Substitutions in a nanobody designed against an HxlR family regulator

The target, a bacterial transcriptional regulator of the HxlR family: MIKENLKKFELIEDCPVRSVLDRVGDKWSILVITILGECGTLRFNELNAVIGTISQKMLTVTLKTLEADGLISRKIYPQVPPRVEYSLTPLGESLLPAMSLLVDWALKNMPAIQASRKEYSQRKVLV

The starting binder, a nanobody: DVQLQASGGGSVQAGGSLRLSCVASQNILIFQALGWYRQVPGSQRERVALIVFDVILYAGSVEGRFTISRDNAKNSIYLQMNNLKPEDSAVYYCRASRNRAYWGQGTQVTVSS

The site is mostly helical, formed by target residues between Thr34 and Val50 and between Leu96 and Leu107. Numbering runs sequentially along each chain, not by an antibody scheme. Every structure and binding outcome here is predicted rather than measured. Substitutions are always in the binder, and each mutant is built on and compared with the current lead, initially the starting design.

The first mutant changes Ser97 to Thr and Arg98 to Asn in CDR3. Ser97 hydrogen-bonds to target Glu38, and Arg98 forms a salt bridge with target Asp104. Predicted affinity falls, and the complex cannot be modelled reliably. Losing the charge pair or crowding the serine's position could be responsible.

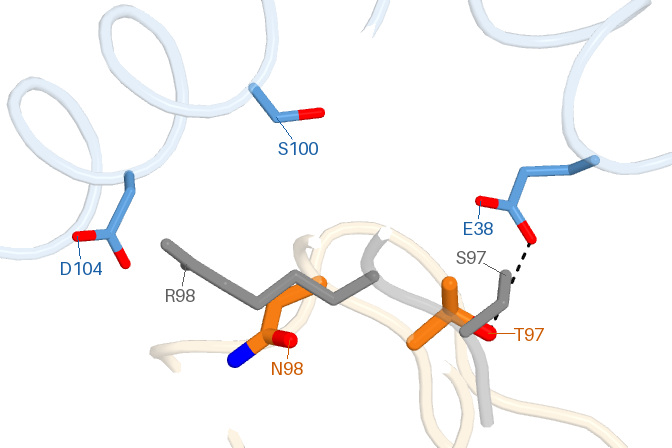
Ser97 to Thr and Arg98 to Asn near target Glu38, Ser100 and Asp104, with old side chains gray, new ones orange and target residues blue. Here and below, any dashes link polar atoms that lie close in one sampled model; only those that persist from model to model count as bonds in the text.

Next come Ala33 to Thr, Val52 to Ser, Phe53 to Tyr and Ser97 to Gly. Ala33 and Ser97 meet target Glu38, Val52 grazes target Ile35 and Glu38, and Phe53 rests against target Thr34 and Val103. Predicted affinity falls. The binder's placement becomes uncertain, and no single substitution can be blamed.

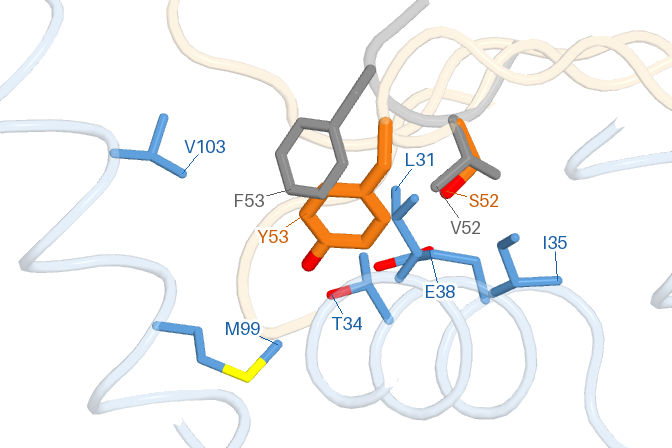
Phe53 to Tyr and Val52 to Ser, overlaid on the earlier pose, near target Thr34, Ile35, Glu38 and Val103.

Another mutant combines Leu29 to Lys, Ala33 to Gly, Leu50 to Arg and Arg95 to Lys. On the target, Leu29 brushes Leu107, Ala33 touches Glu38, Leu50 lies against Cys39, and Arg95 pairs with the charge of Glu38. The result is a fall in predicted affinity, with no dependable pose. Putting a charge into the nonpolar contact with target Cys39 is one possible cost.

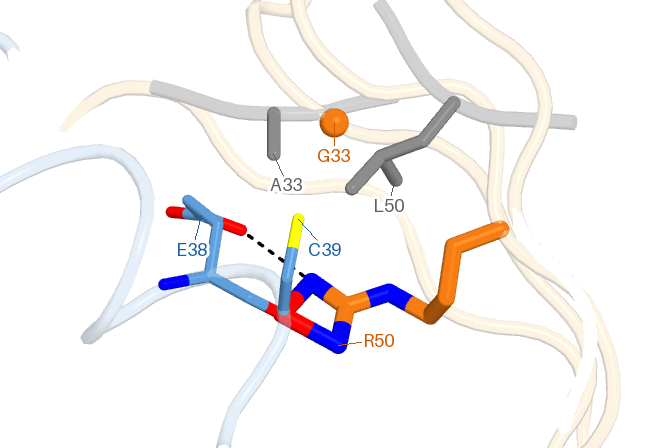
Leu50 to Arg and Ala33 to Gly beside target Glu38 and Cys39.

Val55 to Thr is paired with Arg95 to Lys. Val55, in CDR2, touches target Val50, while Arg95, in CDR3, makes the salt bridge to target Glu38. Predicted affinity rises, and this mutant becomes the current lead. Thr55, shaped much like valine, keeps its contact. Lys95 hydrogen-bonds to the backbone of target Glu38, and binder Asn99 gains a backbone hydrogen bond to the same residue. CDR3 may sit better this way, though neither substitution is tested alone.

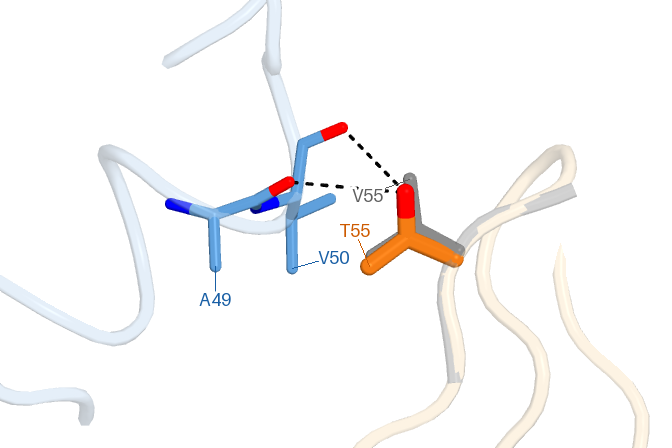
Val55 to Thr near target Ala49 and Val50, with the old binder overlaid on the new pose.

In CDR2, the next mutant changes Leu50 to Ile and Leu57 to Tyr. Leu50 covers target Cys39, and Leu57 lies against target Glu46 and Val50. Predicted affinity falls and the pose is unresolved. Both new side chains can make hydrophobic contacts, so shape may be the difficulty.

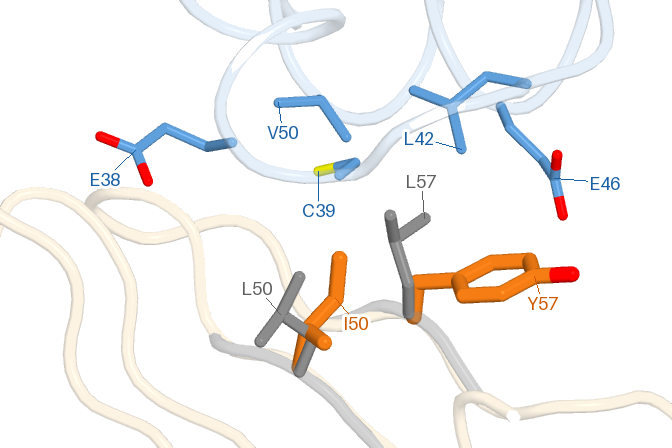
Leu57 to Tyr and Leu50 to Ile, overlaid on the earlier pose, near target Cys39, Glu46 and Val50.

Leu57 to Tyr is then combined with Gln32 to Glu, Arg98 to Ala and Asn99 to Lys. In the current lead, Gln32 and the Asn99 backbone hydrogen-bond to target Glu38, Asn99 also touches target Ser100, and Arg98 reaches target Asp104 and Leu107. Predicted affinity falls sharply, leaving no trustworthy complex. Glu32 would put like charges side by side, one of several possible causes.

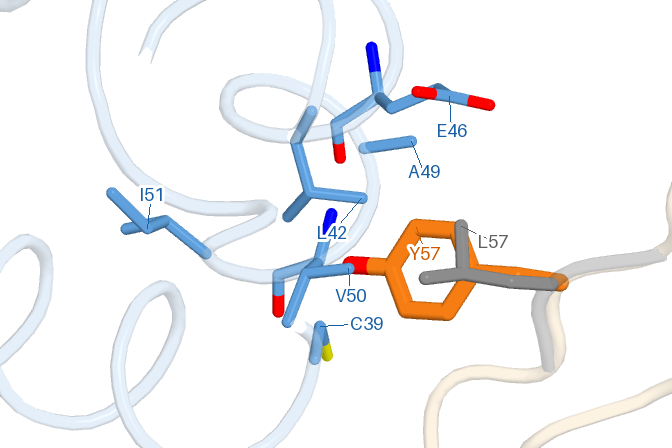
Leu57 to Tyr, overlaid on the earlier pose, near target Leu42, Glu46 and Val50.

Ala33 to Arg is tested alone, replacing the CDR1 methyl group that touches target Glu38. Predicted affinity falls steeply, and the binder finds no convincing position. Arginine beside glutamate looks attractive on paper, but its long, charged side chain may not fit among the polar groups already there.

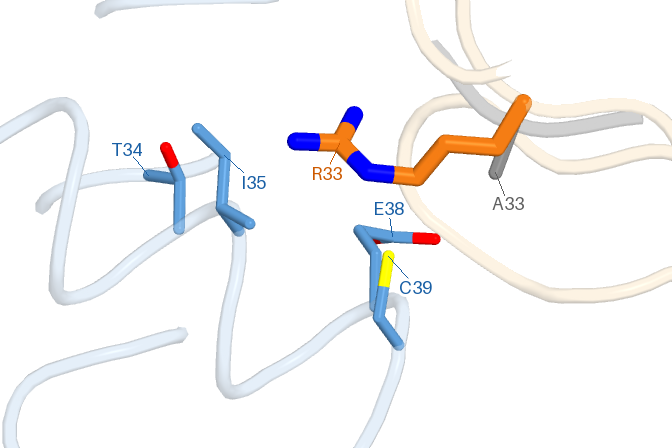
Ala33 to Arg near target Thr34, Ile35, Glu38 and Cys39.

The next mutant carries Thr55 to Ser, Leu57 to Val, Ser97 to Pro and Arg98 to Gln. The first two positions touch target Val50, and the others bond to target Glu38 and Asp104. A large fall in predicted affinity follows, with no reliable model. Smaller CDR2 side chains, the missing Ser97 hydroxyl and the lost charge could all contribute.

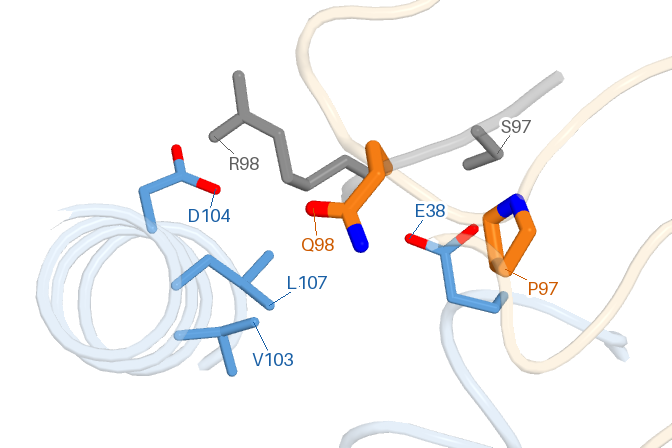
Arg98 to Gln and Ser97 to Pro near target Glu38, Asp104 and Leu107.

Gln32 to Tyr, Val52 to Tyr, Phe53 to Trp and Ser97 to Asp come together. Gln32 and Ser97 bond to target Glu38, Val52 touches target Cys39 and Val50, and Phe53 meets target Thr34 and Ile35. Predicted affinity falls, and the docking is uncertain. The larger rings may crowd the interface, and Asp97 may repel the glutamate.

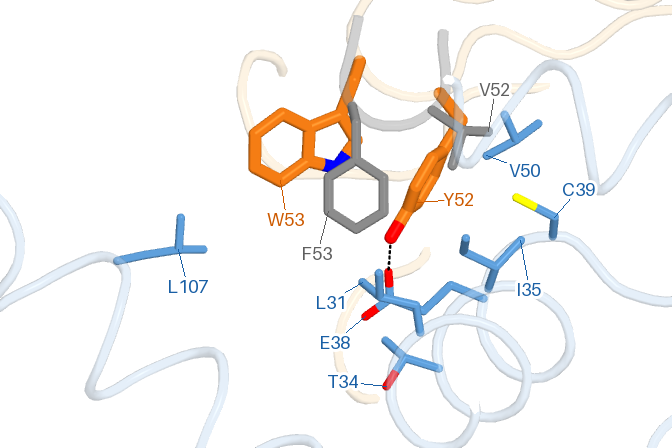
Val52 to Tyr and Phe53 to Trp near target Thr34, Ile35, Cys39 and Val50.

Gln32 to Asn, with Leu57 to Tyr, alters a hydrogen-bond partner of target Glu38 and the contact with target Glu46 and Val50. Predicted affinity falls a long way, without a credible pose. Every mutant carrying Tyr57 has fared worse, which makes it a suspect, although it is never isolated.

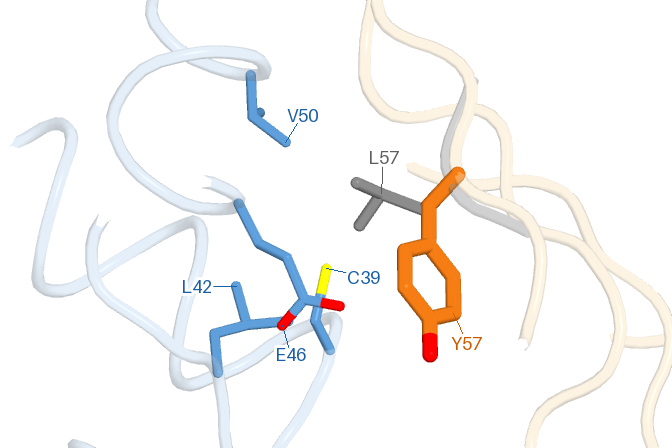
Leu57 to Tyr, overlaid on the earlier pose, near target Cys39, Leu42, Glu46 and Val50.

Ser97 to His, on its own, replaces the hydroxyl that bonds to target Glu38. Predicted affinity falls sharply and the complex is poorly defined. Histidine can also donate a hydrogen bond, so the position probably needs serine's small size and particular geometry.

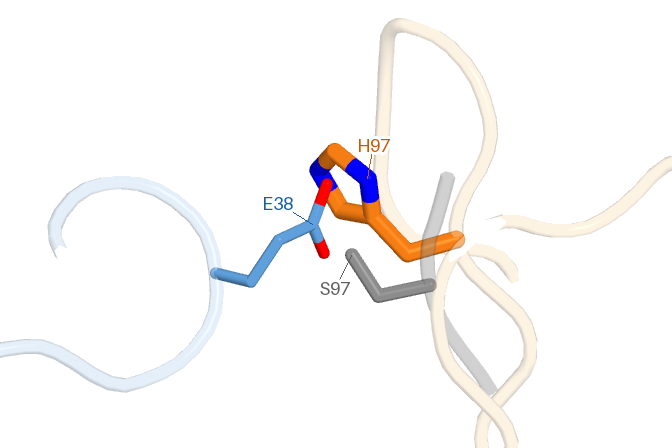
Ser97 to His beside target Glu38.

The following mutant has Leu50 to Phe, Phe53 to Tyr, Leu57 to Val and Ser97 to Tyr. On the target, the old residues meet Cys39, Thr34 and Ile35, Glu46 and Val50, and Glu38, respectively. Predicted affinity falls, again with no settled pose. A ring at position 97 may be enough to explain this, but the causes cannot be separated.

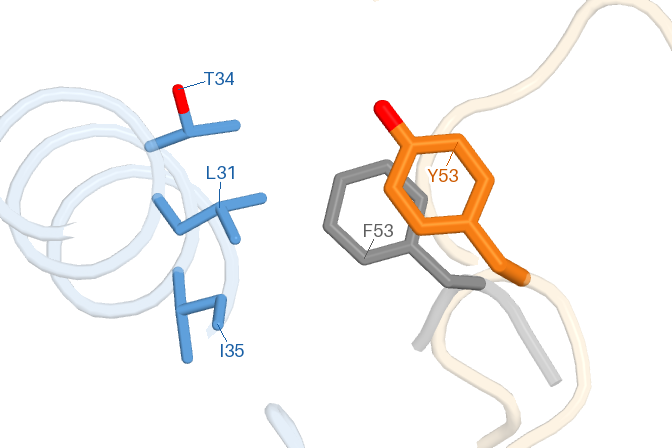
Phe53 to Tyr, overlaid on the earlier pose, near target Leu31, Thr34 and Ile35.

Leu57 to Val is now made alone, shortening the side chain that spans target Glu46 and Val50. Predicted affinity falls, and the binder is no longer placed with confidence. Valine is also hydrophobic, so leucine's reach and shape seem to matter.

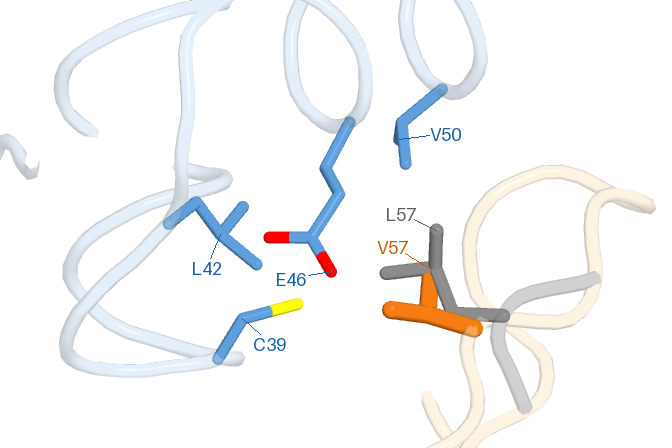
Leu57 to Val near target Cys39, Leu42, Glu46 and Val50.

Ala33 to Leu enlarges the side chain next to target Glu38. Predicted affinity holds about level, and the current lead stays. Leu33 touches target Glu38 and Cys39, and binder Phe53 gains a contact with target Val50, but binder Leu50 loses its contact with target Cys39. The position evidently accepts some nonpolar bulk, and the gains and loss may cancel.

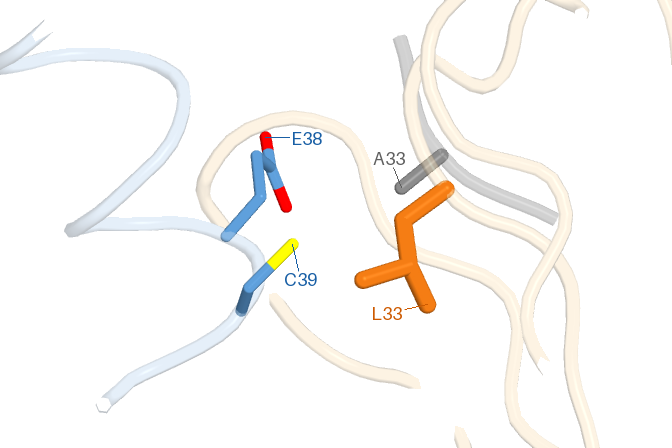
Ala33 to Leu beside target Glu38 and Cys39.

Ala33 to Lys joins Leu57 to Val, at the contacts with target Glu38 and with target Glu46 and Val50. Predicted affinity falls heavily, and no clear pose emerges. Val57 is unfavorable alone, and Lys33 probably adds to the loss, as the arginine result would suggest.

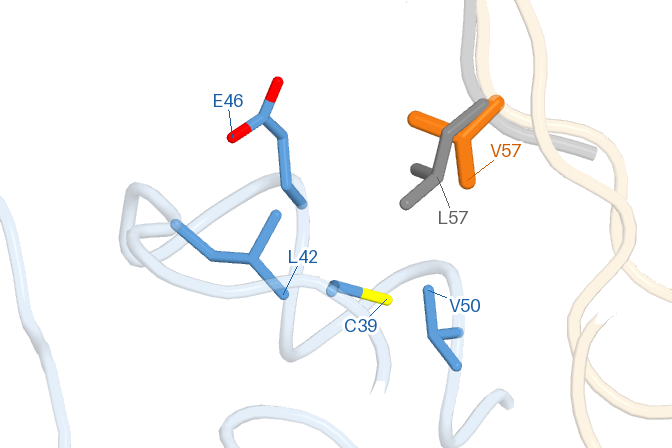
Leu57 to Val, overlaid on the earlier pose, near target Cys39, Leu42, Glu46 and Val50.

Asn99 to Tyr changes the CDR3 residue that touches target Ser100 and bonds through its backbone to target Glu38. Predicted affinity rises greatly, making this the current lead. Tyr99 keeps the backbone bond, hydrogen-bonds to target Thr34, and nestles against target Thr34, Leu96, Met99, Ser100 and Val103. Binder Leu57 also reaches target Cys39. The ring likely fills a largely hydrophobic patch that asparagine leaves uncovered.

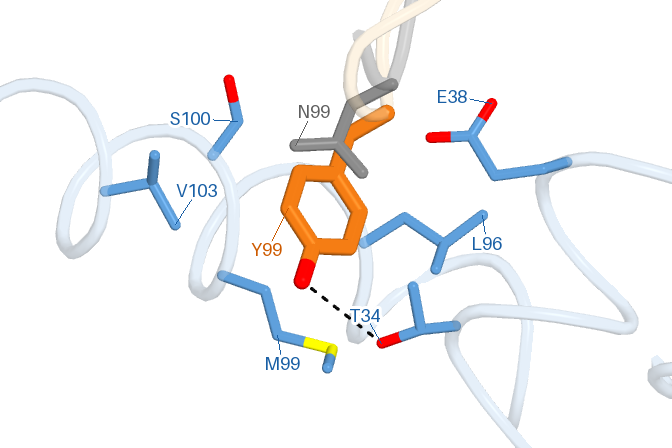
Asn99 to Tyr among target Thr34, Glu38, Leu96, Met99, Ser100 and Val103.

Next are Leu29 to Asp, Gln32 to Asn, Arg98 to Tyr and Arg100 to Lys. Leu29 and Arg100 make no lasting target contact, Gln32 bonds to target Glu38, and Arg98 pairs with target Asp104 while touching target Val103 and Leu107. Predicted affinity rises, and the mutant takes over as the current lead. Asn32 keeps the bond, Tyr98 hydrogen-bonds to and rests against target Asp104, and Asp29 and Lys100 stay clear. In the binder's framework, Tyr37 gains a hydrogen bond to the backbone of target Cys39 and Arg47 a salt bridge with target Glu46, while Leu57 leaves target Cys39. The framework contacts may help, but no single substitution can take the credit.

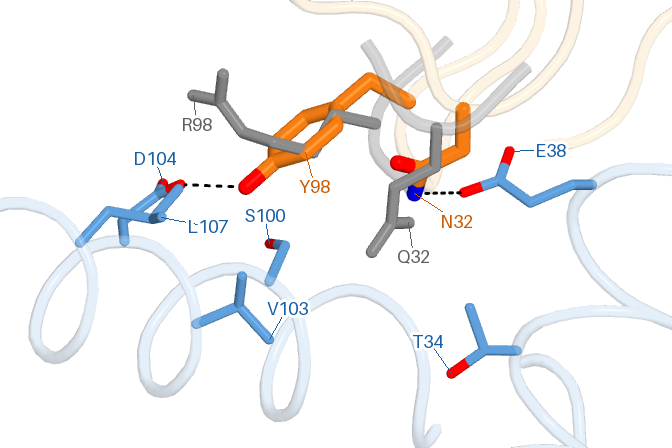
Arg98 to Tyr and Gln32 to Asn near target Glu38, Val103, Asp104 and Leu107.

Thr55 to Arg lengthens a CDR2 side chain that touches target Val50. Predicted affinity is essentially unchanged, so the current lead stays. Arg55 keeps that contact and hydrogen-bonds to the backbone of target Ala49. The added bond may only offset the cost of ordering a flexible side chain.

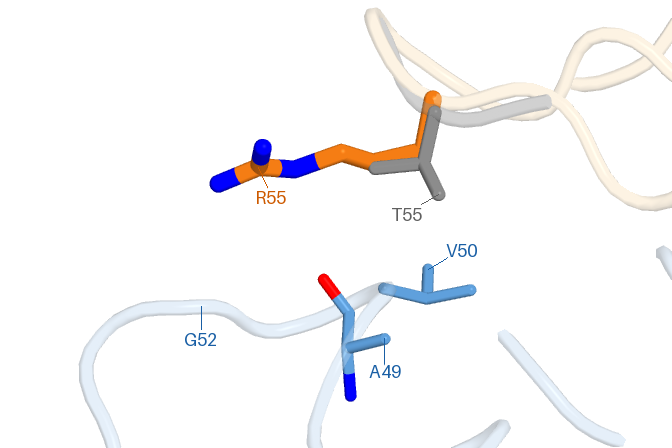
Thr55 to Arg near target Ala49, Val50 and Gly52.

The best design overall carries Asp29, Asn32, Thr55, Lys95, Tyr98, Tyr99 and Lys100. Its predicted affinity is far above that of the start, and its interface is modelled with confidence.

Its sequence: DVQLQASGGGSVQAGGSLRLSCVASQNIDIFNALGWYRQVPGSQRERVALIVFDTILYAGSVEGRFTISRDNAKNSIYLQMNNLKPEDSAVYYCKASYYKAYWGQGTQVTVSS

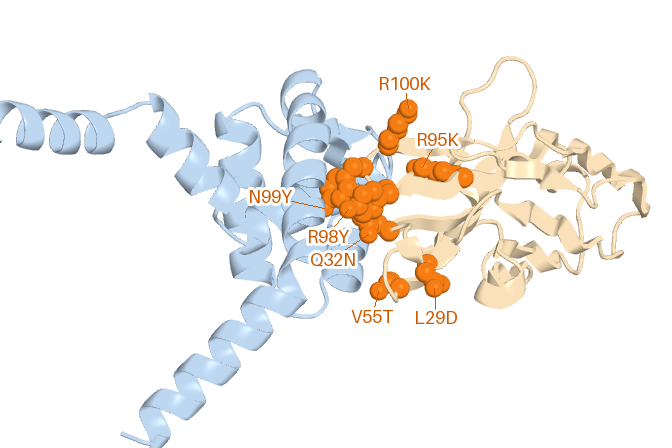
The final complex, with the target pale blue, the binder pale orange and side chains that differ from the start as orange spheres.

The predictions favor a binder that surrounds target Glu38 with well-fitted hydrogen-bond partners: a small serine at 97, an amide at 32, Lys95 reaching the target backbone, and the binder's own backbone at 99. The clearest single gain comes from tyrosine at 99, against target Thr34, Leu96, Met99 and Ser100. Target Cys39 and Val50 suit aliphatic side chains at binder positions 50, 52 and 57, especially leucine at 57, with framework Tyr37 and Arg47 adding polar contacts nearby. Target Asp104 accepts either arginine or tyrosine at 98, and position 55 tolerates threonine or arginine.

The predictions disfavor a long, positively charged side chain at 33, where alanine or leucine serves, as well as bulk at 97 and a shorter side chain at 57. Tyrosine at 57 and acidic residues beside target Glu38 also look unpromising, although that evidence comes only from combined substitutions.